The target is ATP synthase subunit delta from Candidatus Kryptonia, possibly a single domain of it: MANIRIAKRYAKALIEIAEELKKLDRITQDVQLIDSMIRSSRDLQLFLKSPIIREDKKREIIQEIFADSRVDPIVLKFILLLVEKKREDLLHDIVKVYQELYDEKVGVVTAEVITALELNGNERKKIEKKILELTGAKKVKAIYKVDPSILGGIIIKIGDTVYDASIKRRIQLLREQLIYGS

The starting design is a 72-residue minibinder: MAYLSDRELRRLIRRIARSQERSLSRRYGARAVREFLAARRPKTPIQALRVLIRFIIRKALGLDDDDDDDDD

The two are predicted to dock like this:
Amino acid sequence: MANIRIAKRYAKALIEIAEELKKLDRITQDVQLIDSMIRSSRDLQLFLKSPIIREDKKREIIQEIFADSRVDPIVLKFILLLVEKKREDLLHDIVKVYQELYDEKVGVVTAEVITALELNGNERKKIEKKILELTGAKKVKAIYKVDPSILGGIIIKIGDTVYDASIKRRIQLLREQLIYGS
Amino acid sequence: MAYLSDRELRRLIRRIARSQERSLSRRYGARAVREFLAARRPKTPIQALRVLIRFIIRKALGLDDDDDDDDD
């Protein structure tokens, strides 16, 4: 809990600096790259989380991994600042939160789509179009899940809002109407 | 939207892995880097970069044992 709040503060600082310097596109691409590198490398994950590696060694390794020609100098300085502040273990959380903040800024919505059976490509396109209509977003990132226990229909989760049009939910509402009269 | 496509990201990762291999070869010797890569047989650009990240970390920390534990 405390770690995610700290990560939000750093991610917000980075996206604000990126906007101020008119480098939002470049820094967002660097963040995307860093996210991919961390997800693909268990050794990098363990390195970032290690409490026993001395700061000077951590800086040396970070400089070698993130050679300045591959990320904007501002991004490298930001990562080195995290090491100085003893927060480099949060780097992956920070880049994830940065991406959430960026998506919000540019009008991308993330939706979880739950169905009883796997959807084909045409069905997915129709649902994504509906999500765009519901949210007013410019683009949707849909996460599709299959859960046969909903019996049929669809559940769409967008942030804290749940649109439950499942057969399971309809049966539950009908059962409640029969018990309580309304 | 600033995000790179999967194809664009794969191309960028390939460029980075090649640049890292050259840089590490100059610093630690081409044979050492080539042998480390050959032992792990990376098949994609991201796998190659993963192996090179491992090489960097092991060399900087002085971990030169020949035990090949925990790599995929």

The site is mostly helical, mixing the target's hydrophobic Leu33, Met37, Leu44, Phe47, Ile61 and Ile65 with charged residues such as Asp43, Glu64 and Arg70. The binder meets it with its N-terminal loop and helices 1 and 3.

All structures are computed, and each effect comes from comparing modelled interfaces, not from measurement. Every round alters the template, the best binder so far.

## Round 1

Good or bad for binding: p.Ile13Phe + p.Arg27Tyr?

Prediction: Very bad. In helix 1, Ile13 grazes the target's Leu33 and Ser36, while Arg27 forms salt bridges to its Glu60 and Glu64. Tyrosine cannot replace that charge, a possible cause, but the variant cannot be placed reliably.

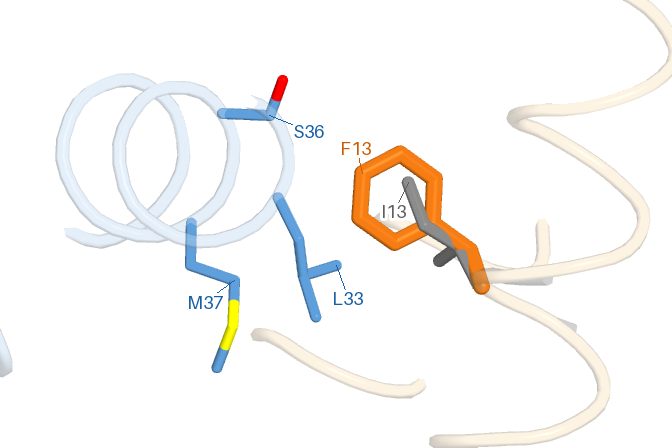
Close-up of p.Ile13Phe, old side chain gray and new orange, with target Leu33, Ser36 and Met37 in blue. Dashes in these pictures mark polar contacts in a single prediction; the description keeps to bonds found in a majority of the models.

## Round 2

Up, down, or flat: binding after p.Leu4Val + p.Arg50Met?

Prediction: Down. The loop's Leu4 rests on target Gln29 and hydrogen-bonds through its backbone to Gln32. Arg50, in helix 3, lies against target Ser40 and Ser41, polar neighbours that may suit methionine less. The new binding mode is uncertain.

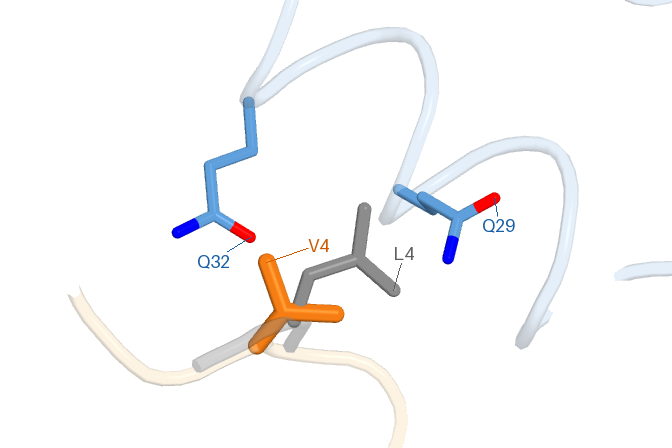
p.Leu4Val beside target Gln29 and Gln32.

## Round 3

In the model, does p.Leu9Asp + p.Arg54His tighten or loosen the complex?

Prediction: It loosens the complex. Leu9, in helix 1, touches target Leu33, and Arg54, in helix 3, touches target Asp43. Putting charge beside leucine and largely removing it beside aspartate could both hurt, though no dependable pose confirms this.

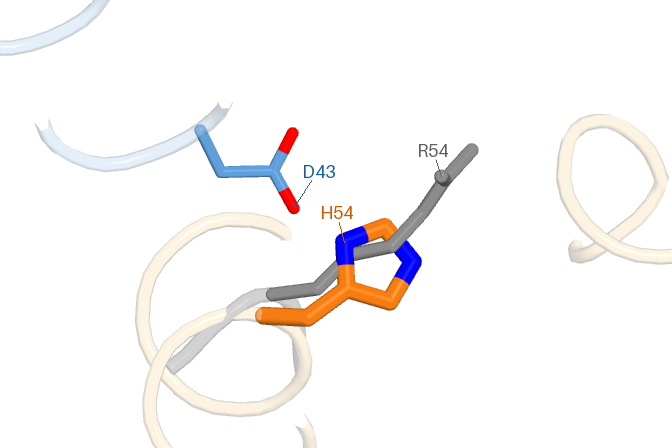
p.Arg54His beside target Asp43.

## Round 4

Is p.Leu4Gln + p.Ala60Asp good or bad for binding?

Prediction: Very bad. Ala60, in helix 3, sits against target Ile61, its backbone bonded to target Lys57. Aspartate may be too large and charged there, but Leu4 changes too, and the model finds no convincing arrangement.

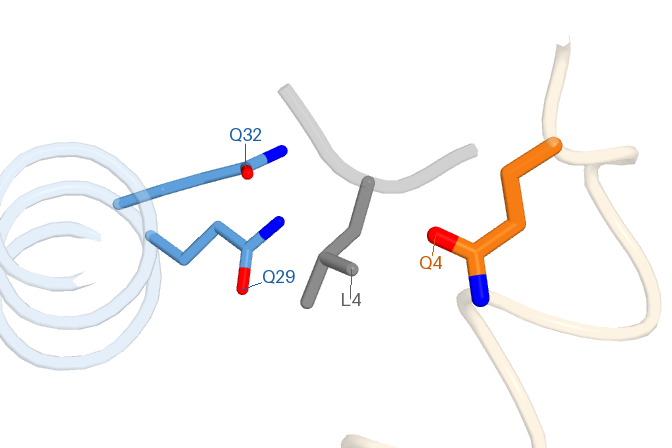
p.Leu4Gln laid onto the earlier design's pose, with target Gln29 and Gln32.

## Round 5

Does binding go up, down, or stay flat after p.Ile16Thr + p.Arg54Lys?

Prediction: Sharply up. Thr16, in helix 1, keeps isoleucine's contacts with target Leu33 and Arg70, while Lys54 adds a salt bridge to target Asp43. The binder's Ser19 and Gln20 now lean on Arg70, and its Arg15 no longer sits near that like charge. A smaller, more polar residue 16 may let the helix settle, though neither substitution is isolated. Both enter the template.

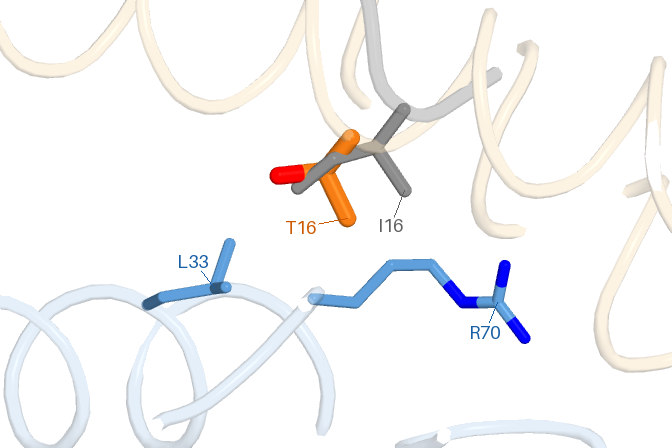
p.Ile16Thr beside target Leu33 and Arg70.

## Round 6

Does p.Tyr3Glu + p.Leu4Tyr tighten or loosen the complex?

Prediction: Neither; the modelled strength is about the same. Tyr3 lies against target Thr28, Gln32 and Tyr102 and hydrogen-bonds to Gln99 and Asp103. Neither new residue holds a lasting contact, while binder Leu12 picks up target Gln29 and Leu33. The loop's contacts seem replaceable. The template stays.

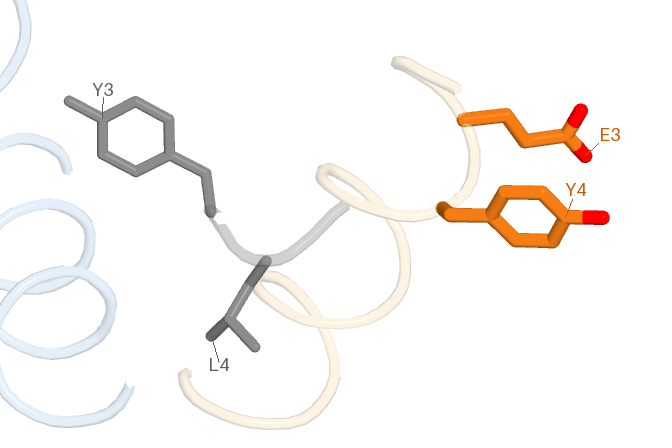
p.Tyr3Glu + p.Leu4Tyr, with the old binder laid onto the new pose and no target residue close enough to draw.

## Round 7

Good or bad for binding: p.Ile13Val + p.Ile53Leu?

Prediction: Very bad. Val13 stays as peripheral as isoleucine. In helix 3, Leu53 keeps target Met37 but trades Leu44 for Ile65, and binder Ile56 loses target Ile61. Different branching may disturb the fit in this hydrophobic patch.

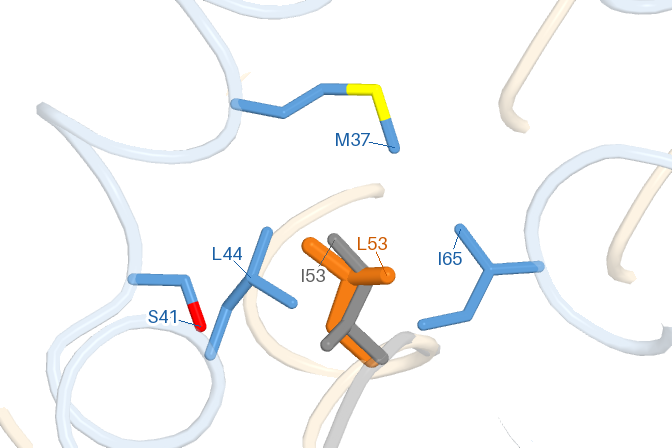
p.Ile53Leu among target Met37, Leu44 and Ile65.

## Round 8

Up, down, or flat: binding after p.Ala2Lys + p.Leu4Arg?

Prediction: Flat. Ala2 only brushes target Tyr102. Lys2 approaches the like charge of target Lys139, and Arg4 leaves Gln29 and Gln32 for the target's Tyr102, near Lys141. Binder Tyr3 loses some contacts, yet the loop again appears adaptable. Neither substitution is kept.

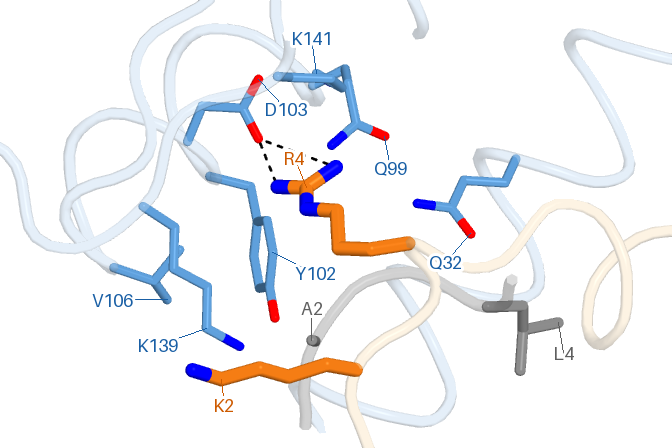
p.Ala2Lys + p.Leu4Arg near target Tyr102, Lys139 and Lys141.

## Round 9

Is the complex tighter or looser with p.Ser19Thr + p.Ser23Ala?

Prediction: Neither. In helix 1, Thr19 still touches target Arg70 but lacks serine's hydrogen bonds to it, and Ala23 gives up a hydrogen bond to target Glu64. These bonds may be worth little, since water can replace exposed partners. The template stands.

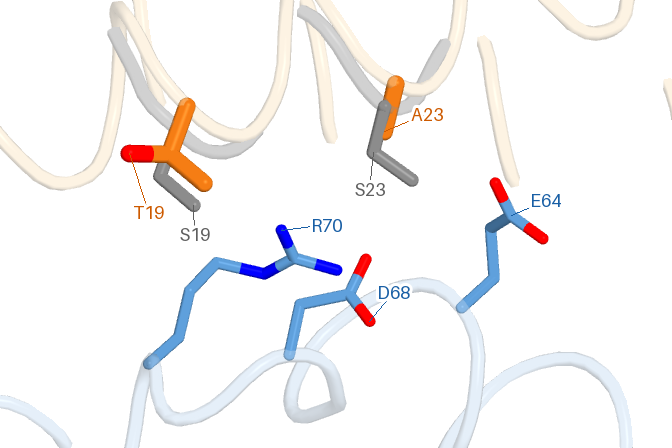
p.Ser19Thr + p.Ser23Ala with target Glu64, Asp68 and Arg70.

## Round 10

Is p.Ser19Tyr + p.Arg50Thr good or bad for binding?

Prediction: Bad. Thr50 preserves the contacts with target Ser40 and Ser41, but Tyr19 lets go of target Arg70, and binder Ile53 loses target Met37. The ring may be too bulky for a place that holds serine or threonine.

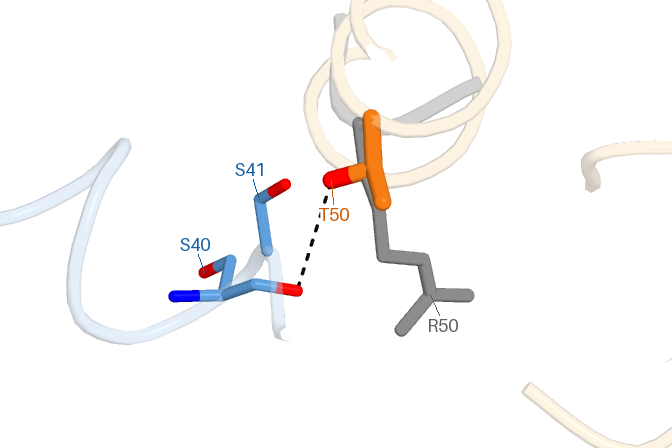
p.Arg50Thr beside target Ser40 and Ser41.

## Round 11

Up, down, or flat: binding after p.Gln20Asp + p.Ser23His?

Prediction: Far down. His23 keeps the hydrogen bond to target Glu64, and Asp20, also in helix 1, gains a salt bridge to target Arg70. However, Gln20's bond to the Glu64 backbone disappears. Aspartate is shorter and cannot donate that bond, which may outweigh the new charge pair.

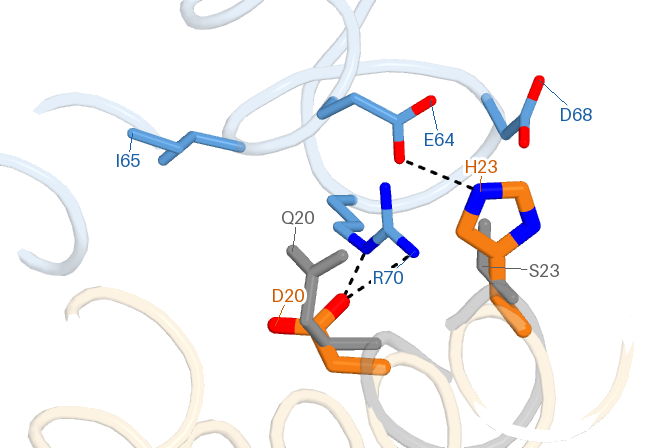
p.Gln20Asp + p.Ser23His with target Glu64, Asp68 and Arg70.

## Round 12

Does p.Tyr3Arg + p.Thr16Ile tighten or loosen the complex?

Prediction: It loosens the complex greatly. Arg3 pairs with target Asp103 but nears the positive Lys141. Restored Ile16 touches target Leu33 and Ser69 instead of Leu33 and Arg70, and binder Ser19's hold on Arg70 weakens. This may undo part of round 5's gain.

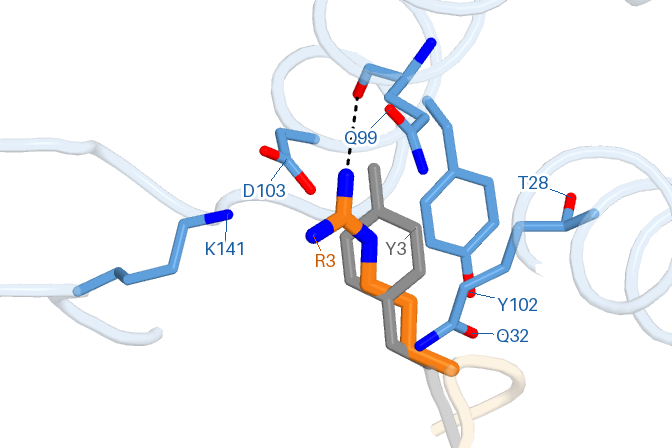
p.Tyr3Arg near target Gln99, Asp103 and Lys141.

## Round 13

Good or bad for binding: p.Leu4Ile + p.Asp71Tyr?

Prediction: Bad. Ile4 keeps target Gln29 but loses the backbone bond to Gln32, while Tyr71, in the previously unengaged tail, reaches target Arg42. Rounds 6 and 8 shed that bond harmlessly, so the contacts leave this result unexplained.

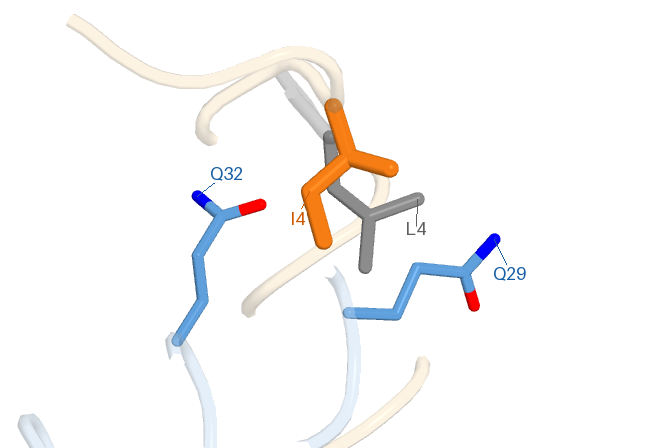
p.Leu4Ile beside target Gln29 and Gln32.

## Round 14

Does binding rise, fall, or stay flat after p.Thr16Ile + p.Gln47Glu?

Prediction: It falls steeply, and the pose becomes unreliable. Gln47, in helix 3, has no stable target partner, whereas Thr16 touches target Leu33 and Arg70. A second large loss with Ile16 points toward threonine mattering, although the added negative charge could contribute.

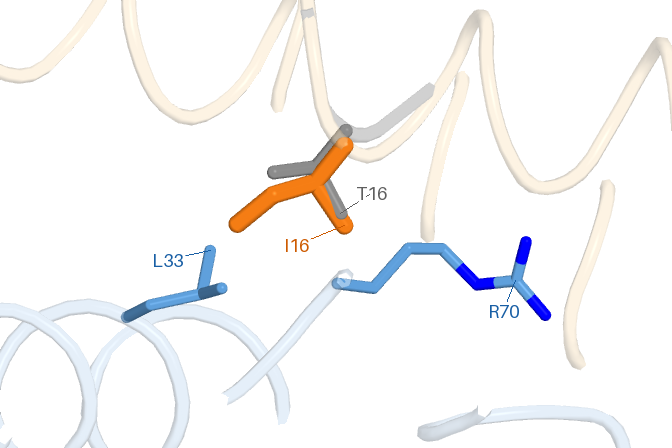
p.Thr16Ile laid onto the earlier design's pose, with target Leu33 and Arg70.

## Round 15

Is the complex tighter or looser with p.Leu4Thr + p.Gln20Trp?

Prediction: Much looser. Thr4 hydrogen-bonds to target Gln32, but binder Tyr3 loses its bonds to target Gln99 and Asp103. Trp20 covers target Met37, Ile65 and Arg70 without glutamine's hydrogen bonds. As in round 11, position 20 may need glutamine's size and polarity.

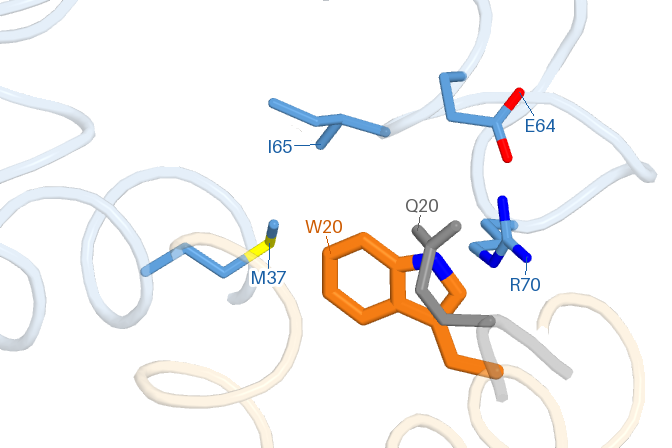
p.Gln20Trp among target Met37, Glu64, Ile65 and Arg70.

## Round 16

Is p.Leu9Val + p.Ile56Leu good or bad for binding?

Prediction: Very bad. The shorter Val9 only skims target Gln32, which Leu9 rests against. Leu56, in helix 3, retains target Ile61, Glu64 and Ile65, but binder Ile46 and Ile53 lose target Ser36 and Met37, respectively. Small shape changes may shift the whole helix.

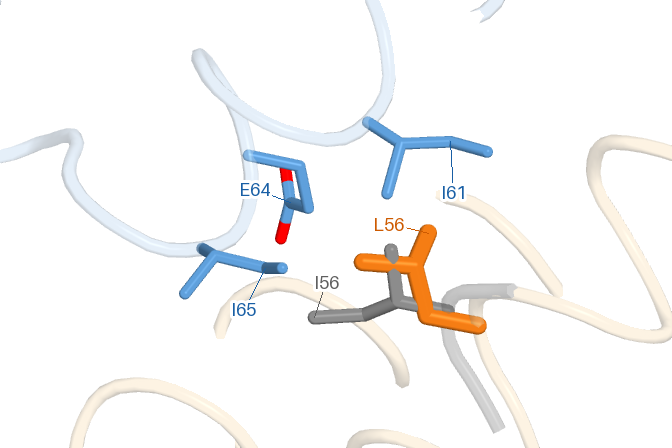
p.Ile56Leu beside target Ile61, Glu64 and Ile65.

## Round 17

Up, down, or flat: binding after p.Met1Ser + p.Ser23Ala?

Prediction: Up. Met1 grazes target Asp25 and Tyr102, and Ser1 only the latter. Ala23 again drops the bond to target Glu64, lying loosely by Asp68 and Arg70. Alanine favors helices, but round 9 was flat with it, and the contacts do not explain the gain. Both substitutions join the template.

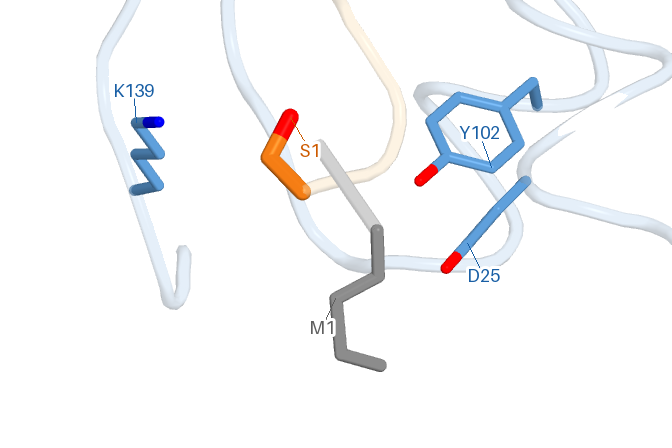
p.Met1Ser near target Asp25, Tyr102 and Lys139.

## Round 18

Does p.Ile13Phe + p.Ile46Val tighten or loosen the complex?

Prediction: It loosens the complex. Phe13 makes fuller contact with target Leu33, Ser36 and Met37, while Val46, in helix 3, withdraws from the target's Ser36 and Ser40. The ring may crowd the interface, or valine may leave a gap.

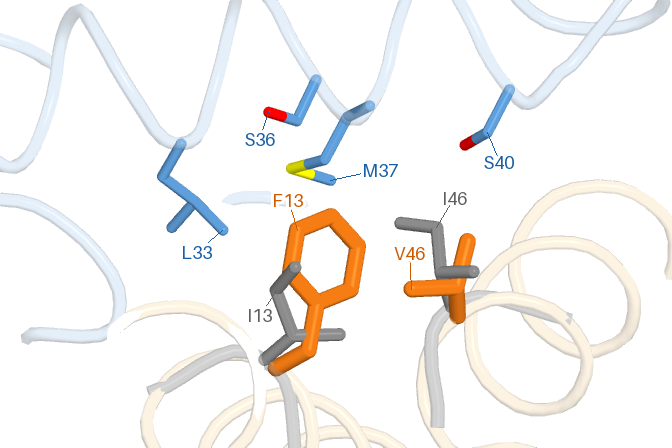
p.Ile13Phe + p.Ile46Val with target Leu33, Ser36, Met37 and Ser40.

## What the target wants

The best design, from round 17, carries p.Met1Ser + p.Ile16Thr + p.Ser23Ala + p.Arg54Lys: SAYLSDRELRRLIRRTARSQERALSRRYGARAVREFLAARRPKTPIQALRVLIKFIIRKALGLDDDDDDDDD

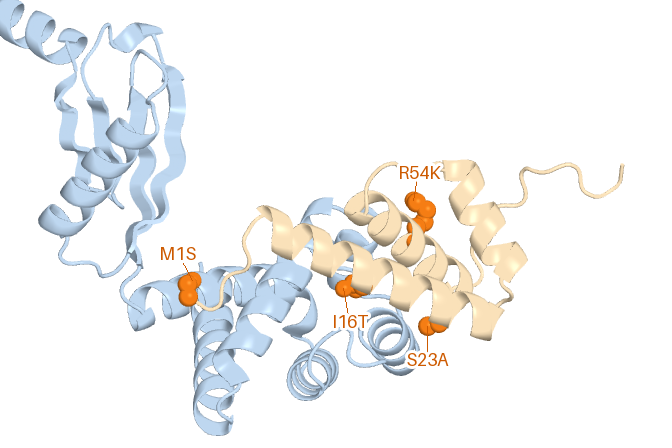
The final complex, target pale blue and binder pale orange, with side chains that differ from the start as orange spheres.

This design has a confidently modelled interface and is predicted to bind far better than the start. Because substitutions come in pairs, preferences at single positions remain inferences.

The predictions favor an aliphatic face on helix 3: Ile46, Leu49, Ile53, Ile56, Ile57, Ala60 and Leu61, covering the target's Met37, Leu44, Phe47, Ile61, Ile65 and nearby serines. On helix 1, they favor compact polar residues, Thr16, Ser19 and Gln20, around target Arg70, with alanine acceptable at 23. Positive side chains meet the target's acids: Lys54 with Asp43, Arg26 with Asp68, and Arg27 with Glu60 and Glu64. The N-terminal loop makes many contacts but appears less essential.

The changes to avoid, judging by the variants predicted to bind worse, are isoleucine at 16, aromatic rings at 13, 19 or 20, aspartate at 9, 20 or 60, loss of positive charge at 27 or 54, and even conservative replacements of isoleucines 46, 53 and 56.